Tuning a nanobody against a peroxiredoxin

The target was a protein annotated as a peroxiredoxin, from Sphaerotilaceae, possibly one domain of it. The site comprised two helical stretches and neighbouring loops, offering hydrophobic side chains, backbone groups and a few positive charges.

Target sequence: MKTGPRISLGRRRAAAWTCALPWVLGVRRVQAAPTVIGQSVPWPTIRLLDGRTVVAEQLRGRALVVTFFATDCGYCQRHNQRLDRLARTSGALPLTVLGAALDRDVVPVEAYLARQGYTFPVTMDAAPLRAVLTARRSYPLTCVIDRQGVLREVIPGEMAEDDVMGLAKWATT

Starting nanobody, the binder: DVQLVESGGGLVQPGGSLRLSCAASESTLGDYIWAWYRQGPGEQRELVAVILPSGSELYADSVKGRFTISRDNAKNMVYLLMSNLRPEDTAVYYCNRAENGPWGQGTQVTVSS

Computed backbone of the complex, before any changes:
């Protein structure tokens, strides 16, 4: 019963000390709610597998296409091949494709990427990205953030080639 | 390095039309997304029009209905037909396949009465 003299300093209400809440906070609920379509994304700092760090300022003015995938997912493999074509052919556009691997272990992901040869960067930081982008847990999953940092699309499932290439429209706005 | 030569700019009155051309040195024009950009005085370069490998066209809102992008793969040419031109369309116009470069010298379009 001694763990909590309230040092609630804003307010010295005095009164008797009550049972303090333990340090149960609370810190871990940061970013619990994903962004609603049409709202600005609070972009987390993430680390790419090549060692680079991506912060929000680096994405300003660019459309961002995030693909959530797992290495044992055949639908993800086909979908990511189409996204890789978008990445390879869209050099004229302010558009970036980013892979977010859902696997827990980096070693299988690195081996998988070496076999696939994708040109888009990949991060293992899928959890902080999902925390701000979507409540969905299915994969493959595509999230599109426009050039102003606003969430525009959350698309579950494998997308057809023309639909993937059509994501280029978000670079025009 | 890919060579890009823009041409067809000039001085035109409001409401007028111009057709810009972009000569590219590569023969696989249709395999990539191509874009026209413009840059006005003291402004950042902005995307104007896009043509996809499928031939589908995308436009910035400011030019929809007035500008048409096209390409001729046999001639390695990308075009921008600009109609109903406004003073706000005054800029140097560039075509590109890779926003990180190289860029051509561009072609000046001036819309003035």
């Amino acid at each position: 019963m001694k763990t909590g003299p309230r040092i609630s300093l804003g307010r010295r209400r005095a009164a008797a000390w009550t049972c303090a809440l333990p340090w149960v906070l609370g810190v871990r609920r940061v970013q619990a709610a994903p962004t609603v379509i049409g709202q600005s994304v609070p972009w987390p700092t993430i680390r790419l597998l090549d060692g680079r760090t991506v912060v929000a300022e680096q994405l300003r003015g660019r459309a961002l296409v995030v693909t959530f995938f797992a290495t044992d997912c055949g639908y993800c493999q086909r979908h990511n091949q189409r996204l890789d074509r978008l990445a390879r052919t869209s050099g004229a556009l302010p558009l970036t494709v980013l892979g977010a691997a859902l696997d827990r272990d980096v070693v299988p992901v690195e081996a998988y990427l070496a076999r696939q040869g994708y040109t888009f960067p990949v991060t293992m930081d899928a959890a902080p990205l999902r925390a701000v982008l979507t409540a969905r847990r299915s994969y493959p999953l595509t999230c599109v953030i426009d050039r102003q940092g606003v969430l525009r699309e959350v698309i579950p499932g494998e997308m057809a080639e023309d639909d993937v290439m059509g994501l280029a429209k978000w670079a025009t706005t | 390095d890919v060579q890009l030569v823009e041409s067809g700019g000039g001085l035109v009155q409001p409401g007028g039309s111009l057709r810009l051309s972009c000569a590219a040195s590569e023969s696989t024009l249709g395999d990539y997304i191509w874009a026209w950009y413009r840059q006005g005085p003291g402004e950042q370069r902005e995307l104007v029009a896009v043509i996809l490998p499928s031939g589908s066209e995308l436009y910035a809102d400011s030019v929809k209905g007035r500008f048409t992008i096209s390409r001729d793969n046999a001639k390695n040419m990308v075009y921008l037909l600009m109609s109903n031109l406004r003073p706000e369309d005054t800029a140097v116009y560039y075509c590109n396949r890779a926003e990180n470069g190289p860029w051509g010298q561009g072609t000046q379009v001036t819309v003035s009465s």

Structures and outcomes alike were computed, not measured. Residues were numbered sequentially along each chain, without an antibody scheme. Every swap was in the binder, and each mutant was built on and compared with the reference, the best design so far.

The first mutant was p.Ile33Val+p.Glu99Asp. In CDR1, Ile33 had packed against target Thr89, Ser90, Leu93 and Met165, with a backbone hydrogen bond to Thr89. In CDR3, Glu99 had formed a salt bridge with target Arg62 and a backbone bond with Gly91. The pair made for a worse predicted binder. Both new residues only packed against Thr89, although binder Asn100 gained contacts with target Gly91 and Ala92. The shorter side chains probably lacked reach, but their effects could not be separated.

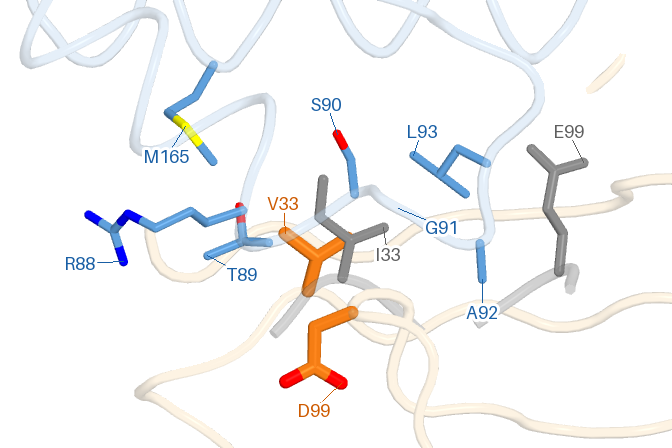
The p.Ile33Val+p.Glu99Asp swaps near target Thr89, Leu93 and Met165, with old side chains gray, new ones orange and target residues blue. Throughout, dashed lines are the polar contacts of just the one model drawn; the description keeps to bonds found in a majority of the models.

Next came p.Glu57Thr+p.Glu99Lys. Glu57, in CDR2, had no lasting target contact, while Glu99 paired with target Arg62. These swaps left the binder much weaker in prediction, with no reliable placement. A lysine facing an arginine plausibly turned attraction into repulsion. The reference stood.

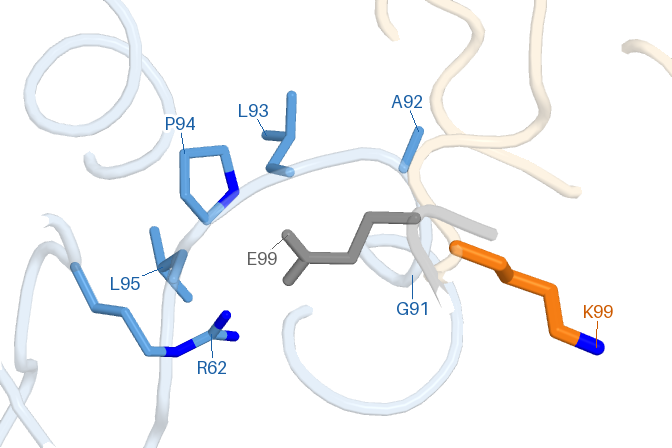
The p.Glu99Lys swap, overlaid on the reference pose, near target Arg62 and Gly91.

In p.Ala98Arg+p.Glu99Tyr, the salt-bridging glutamate changed along with its neighbour, which had grazed target Gly91 and Ala92. This mutant was expected to lose much of its affinity, and its position on the target was uncertain. Losing the charge pair or crowding the target loop could each have contributed.

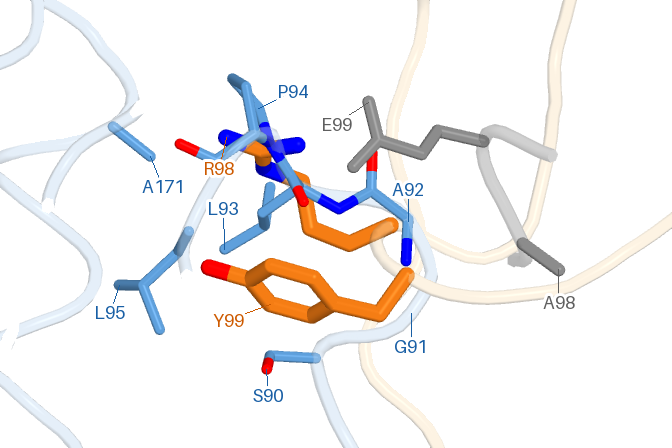
The p.Ala98Arg+p.Glu99Tyr swaps, overlaid on the reference pose, near target Gly91, Ala92 and Leu93.

The swap p.Asp31Ser changed a CDR1 residue that only brushed target Thr89. The modelled hold on the target was much weaker. Ser31 lay lightly against target Arg85, and binder Tyr37, Leu47 and Asn100 even gained packing, so the contacts did not explain the drop.

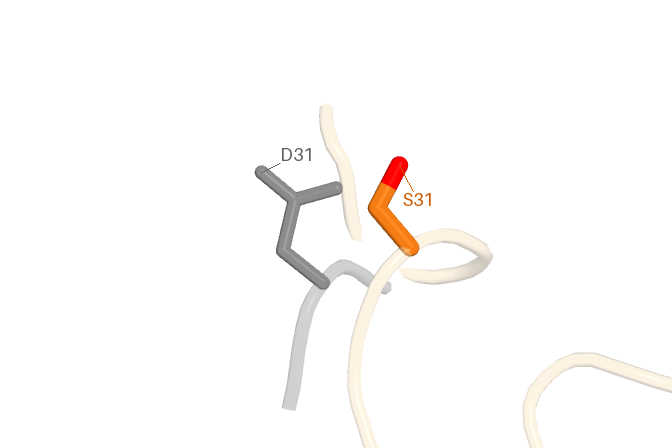
The p.Asp31Ser swap, with no target residue near enough to draw.

With p.Ile33Thr, the isoleucine lying against target Leu93 and Met165 changed alone. Predicted affinity fell sharply, and no dependable complex emerged. Threonine kept the branched shape but was smaller and polar, probably a poor match for those greasy neighbours.

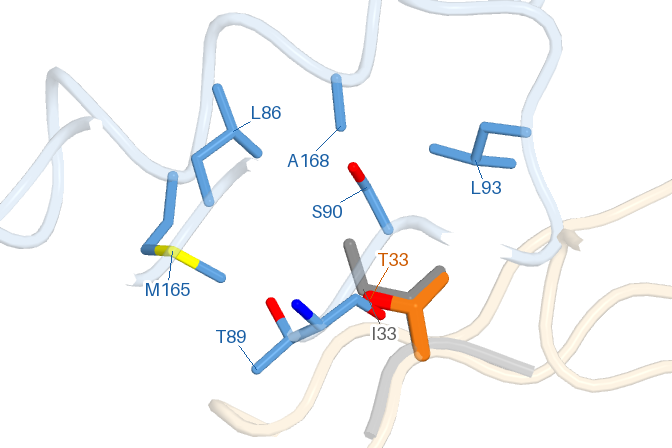
The p.Ile33Thr swap, overlaid on the reference pose, near target Thr89, Leu93 and Met165.

The mutant p.Ala35Ser+p.Leu52Phe altered two marginal contacts: Ala35 in CDR1, beside target Ala92 and Leu93, and Leu52 in CDR2, beside target Met165 and Ala168. It made for a far worse computed binder that could not be placed with confidence. A light contact may have meant little spare room for a hydroxyl or a ring.

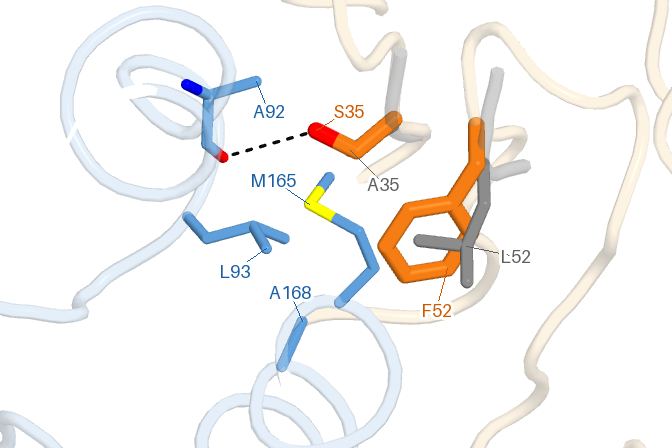
The p.Ala35Ser+p.Leu52Phe swaps near target Ala92, Leu93, Met165 and Ala168.

In p.Ile33Leu+p.Ala35Leu, both original residues had faced target Leu93, the isoleucine closely and the alanine lightly. The pair left the binder far weaker in the model, without a settled binding mode. Both replacements were hydrophobic, so altered branching or added bulk was the likelier problem.

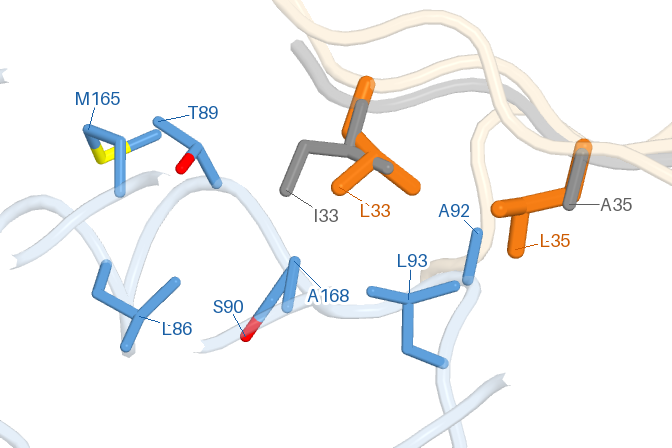
The p.Ile33Leu+p.Ala35Leu swaps, overlaid on the reference pose, near target Ala92, Leu93 and Met165.

The swap p.Leu58Phe changed a CDR2 residue resting on target Ala168 and Lys169. The mutant was predicted to gain a great deal of affinity and became the reference. Phe58 packed against Lys169. Binder framework residues Tyr37 and Leu47 gained packing on target Ala92 and Pro94 respectively, while Ile33 lost its packing on Thr89. The flat ring probably suited the lysine's long aliphatic stem.

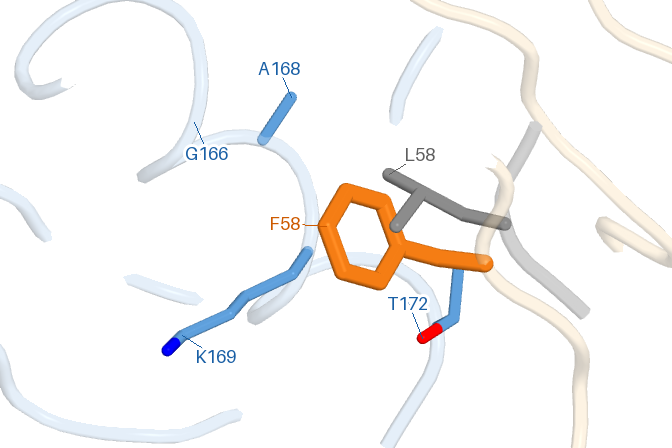
The p.Leu58Phe swap near target Gly166, Ala168, Lys169 and Thr172.

Then came p.Asp31Asn+p.Leu52Lys. In the new reference, the backbone of Asp31 hydrogen-bonded to target Arg85, and Leu52 skimmed target Met165, Gly166 and Ala168. The computed hold was far weaker, with no trustworthy pose. Both swaps made the binder more positive near target Arg85 and Lys169, which may have been unfavourable.

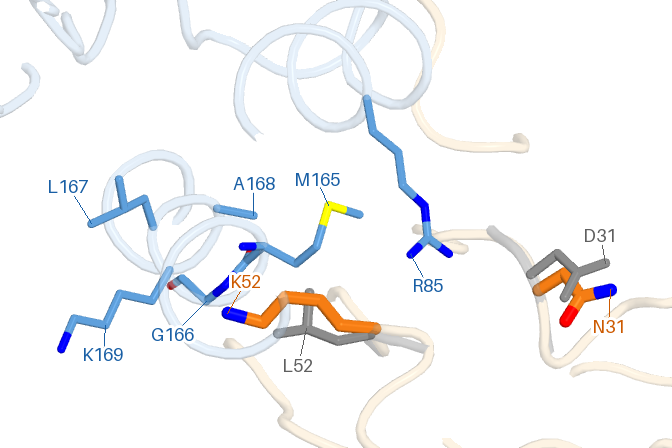
The p.Asp31Asn+p.Leu52Lys swaps, overlaid on the reference pose, near target Arg85, Met165 and Lys169.

The swap p.Arg97Tyr replaced a CDR3 residue that had no steady target contact in this reference. Predicted affinity increased, and the mutant became the reference. Tyr97 made a backbone hydrogen bond with target Ala92, and binder Ile33 regained its contacts with Thr89 and Ser90, while binder Asp31, Pro53 and Ala98 each lost a contact. The starting arginine had made the same bond, so a shift in seating seemed likelier than a need for the ring.

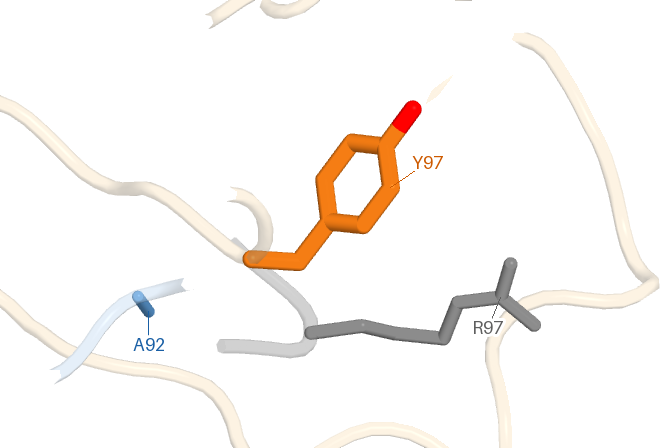
The p.Arg97Tyr swap near target Ala92.

The mutant p.Tyr97Arg+p.Ala98Asn changed that backbone-bonded tyrosine and the alanine grazing target Gly91 and Ala92. It made for a better predicted binder, and both swaps were carried forward. Arg97 kept the bond, Asn98 made only slight contact, and binder Leu47, Asn96 and Glu99 lost some packing, so the contacts offered no explanation. Asn98 was the only difference from the earlier Phe58 reference, which pointed to it as helpful, perhaps through loop shape.

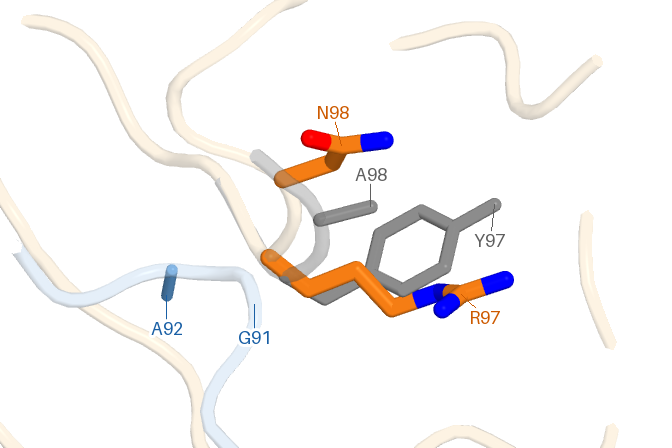
The p.Tyr97Arg+p.Ala98Asn swaps near target Gly91 and Ala92.

With p.Ser56Lys, a CDR2 residue without a persistent target contact changed. This left the binder about equally good in prediction, and the reference stayed. Lys56 found no partner either, presumably facing solvent.

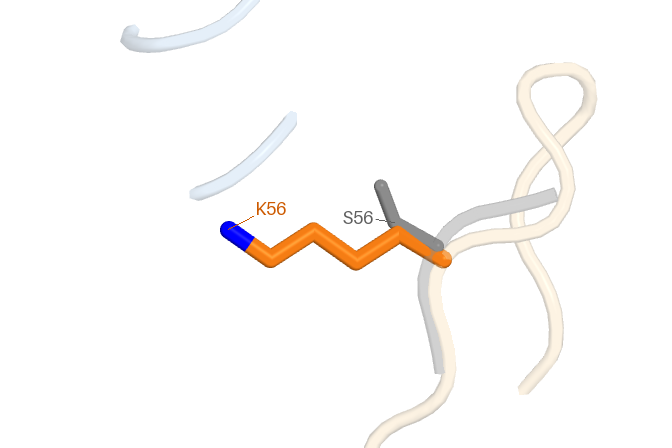
The p.Ser56Lys swap, with no target residue near enough to draw.

The swap p.Val50Ile enlarged a CDR2 residue packed against target Leu93 and Thr172. The mutant was expected to keep roughly the same affinity and was not adopted. Ile50 also reached target Ala168, but binder Leu47 lost Leu93, so the extra carbon apparently traded one contact for another.

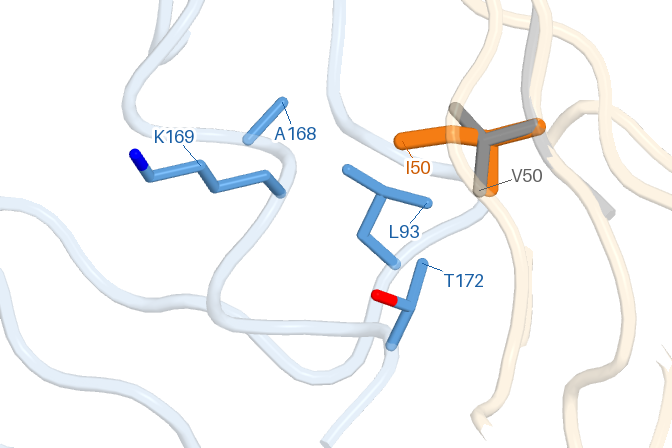
The p.Val50Ile swap near target Leu93, Ala168 and Thr172.

The swap p.Ile33Tyr put a ring where isoleucine met target Thr89, Ser90, Leu93 and Met165. The predicted hold was far weaker, and the placement unreliable. Since the smaller threonine had also fared badly, this spot seemed to need a particular size as well as a nonpolar surface.

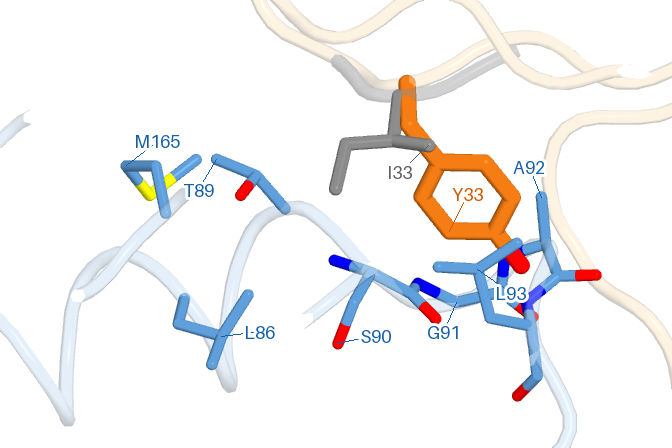
The p.Ile33Tyr swap, overlaid on the reference pose, near target Thr89, Leu93 and Met165.

In p.Ile33Lys+p.Ala35Ser, the same isoleucine changed with the alanine bordering target Ala92 and Leu93. Modelled affinity decreased steeply, and no convincing complex formed. Burying a charge against Leu93 would have been costly, though the serine, present in an earlier poor mutant, may have shared the blame.

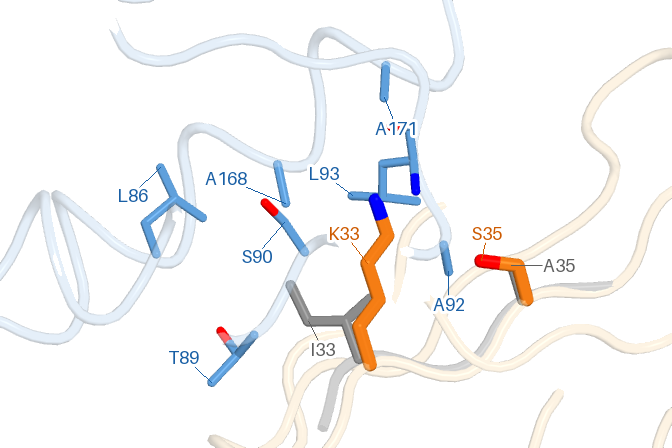
The p.Ile33Lys+p.Ala35Ser swaps, overlaid on the reference pose, near target Thr89, Ala92 and Leu93.

The swap p.Glu99Ile changed only the residue that paired with target Arg62 and bonded to Gly91. It made for a much worse predicted binder, with no well-defined pose. Every replacement tried here had lacked either glutamate's charge or its length, suggesting that the salt bridge helped anchor CDR3.

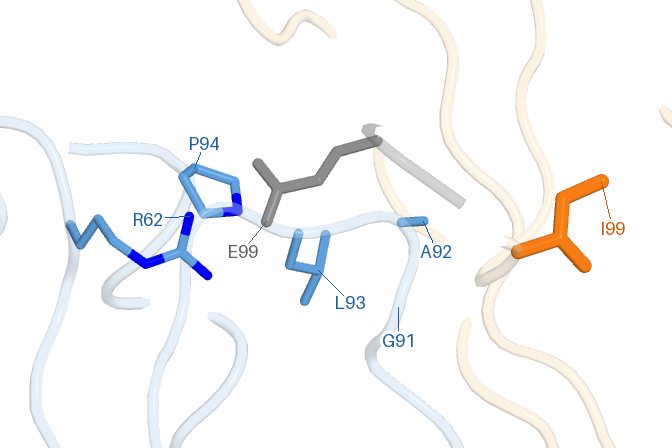
The p.Glu99Ile swap, overlaid on the reference pose, near target Arg62 and Gly91.

The mutant p.Tyr59Ser+p.Arg97Leu changed two residues that bonded through their backbones, Tyr59 in CDR2 to target Thr172 and Arg97 to target Ala92. It left the binder about as good by computation, and the reference stayed. Ser59 only grazed Thr172, while Leu97 kept its bond. Neither original side chain appeared essential.

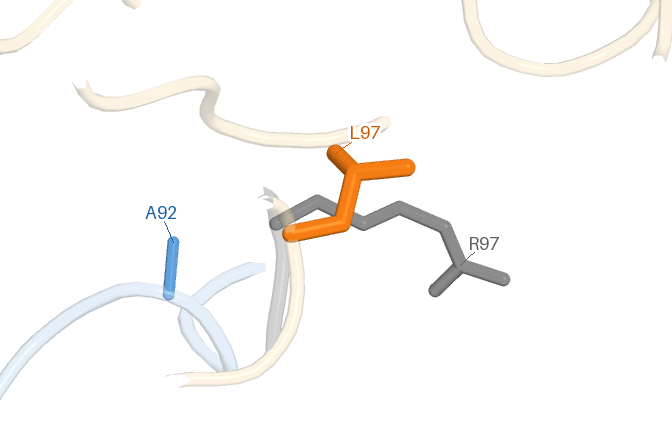
The p.Arg97Leu swap near target Ala92.

In p.Leu52Ile+p.Tyr59Phe, the leucine had by then come to rest on target Met165, and the tyrosine's backbone bonded to Thr172. The mutant was predicted to keep about the same affinity and was not adopted. Both contacts survived, probably because size and hydrophobic character changed little.

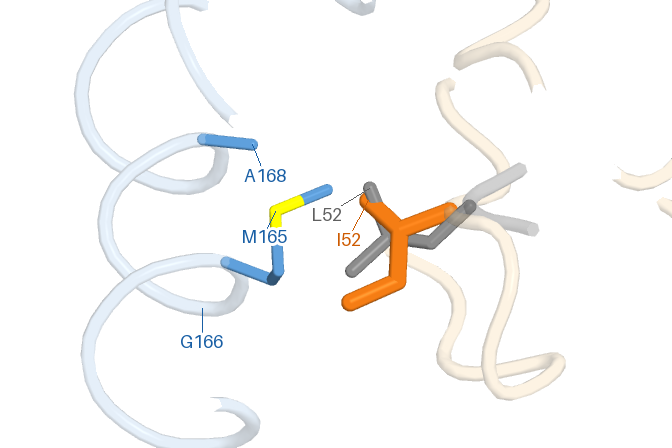
The p.Leu52Ile swap near target Met165, Gly166 and Ala168.

The best design overall was therefore p.Leu58Phe+p.Ala98Asn, with Arg97 restored. It had a confidently modelled interface and was predicted to bind far better than the start.

Final sequence: DVQLVESGGGLVQPGGSLRLSCAASESTLGDYIWAWYRQGPGEQRELVAVILPSGSEFYADSVKGRFTISRDNAKNMVYLLMSNLRPEDTAVYYCNRNENGPWGQGTQVTVSS

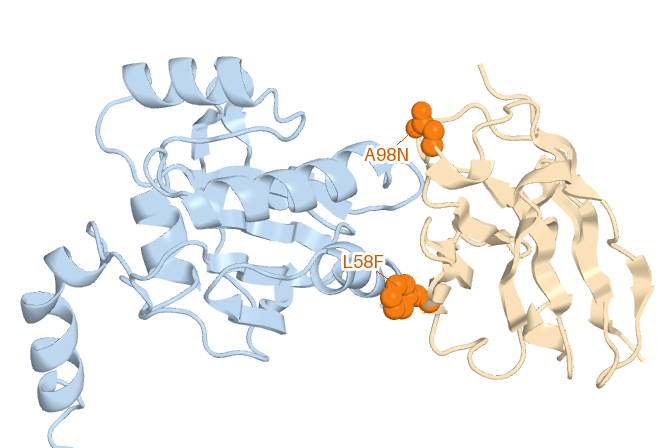
The final complex, with the target pale blue, the binder pale orange and side chains differing from the start as orange spheres.

The predictions favoured a binder that covered target Leu93 and Met165 with snug aliphatic side chains, above all Ile33, supported by Leu47, Val50, Leu52 and Pro53. They favoured glutamate at binder position 99 to reach target Arg62, phenylalanine at 58 against target Gly166 and Lys169 and, for less clear reasons, asparagine at 98. Binder residues 33, 97 and 99 bonded backbone to backbone with target Thr89, Ala92 and Gly91 respectively, and binder Tyr37 also bonded to Ala92. Binder positions 56, 59 and 97 tolerated the alternatives tried, and 50 and 52 accepted isoleucine. The predictions argued against replacing binder Ile33, Glu99 or Asp31 and, less firmly because those swaps came in pairs, against enlarging Ala35 or putting a ring or a positive charge at 52.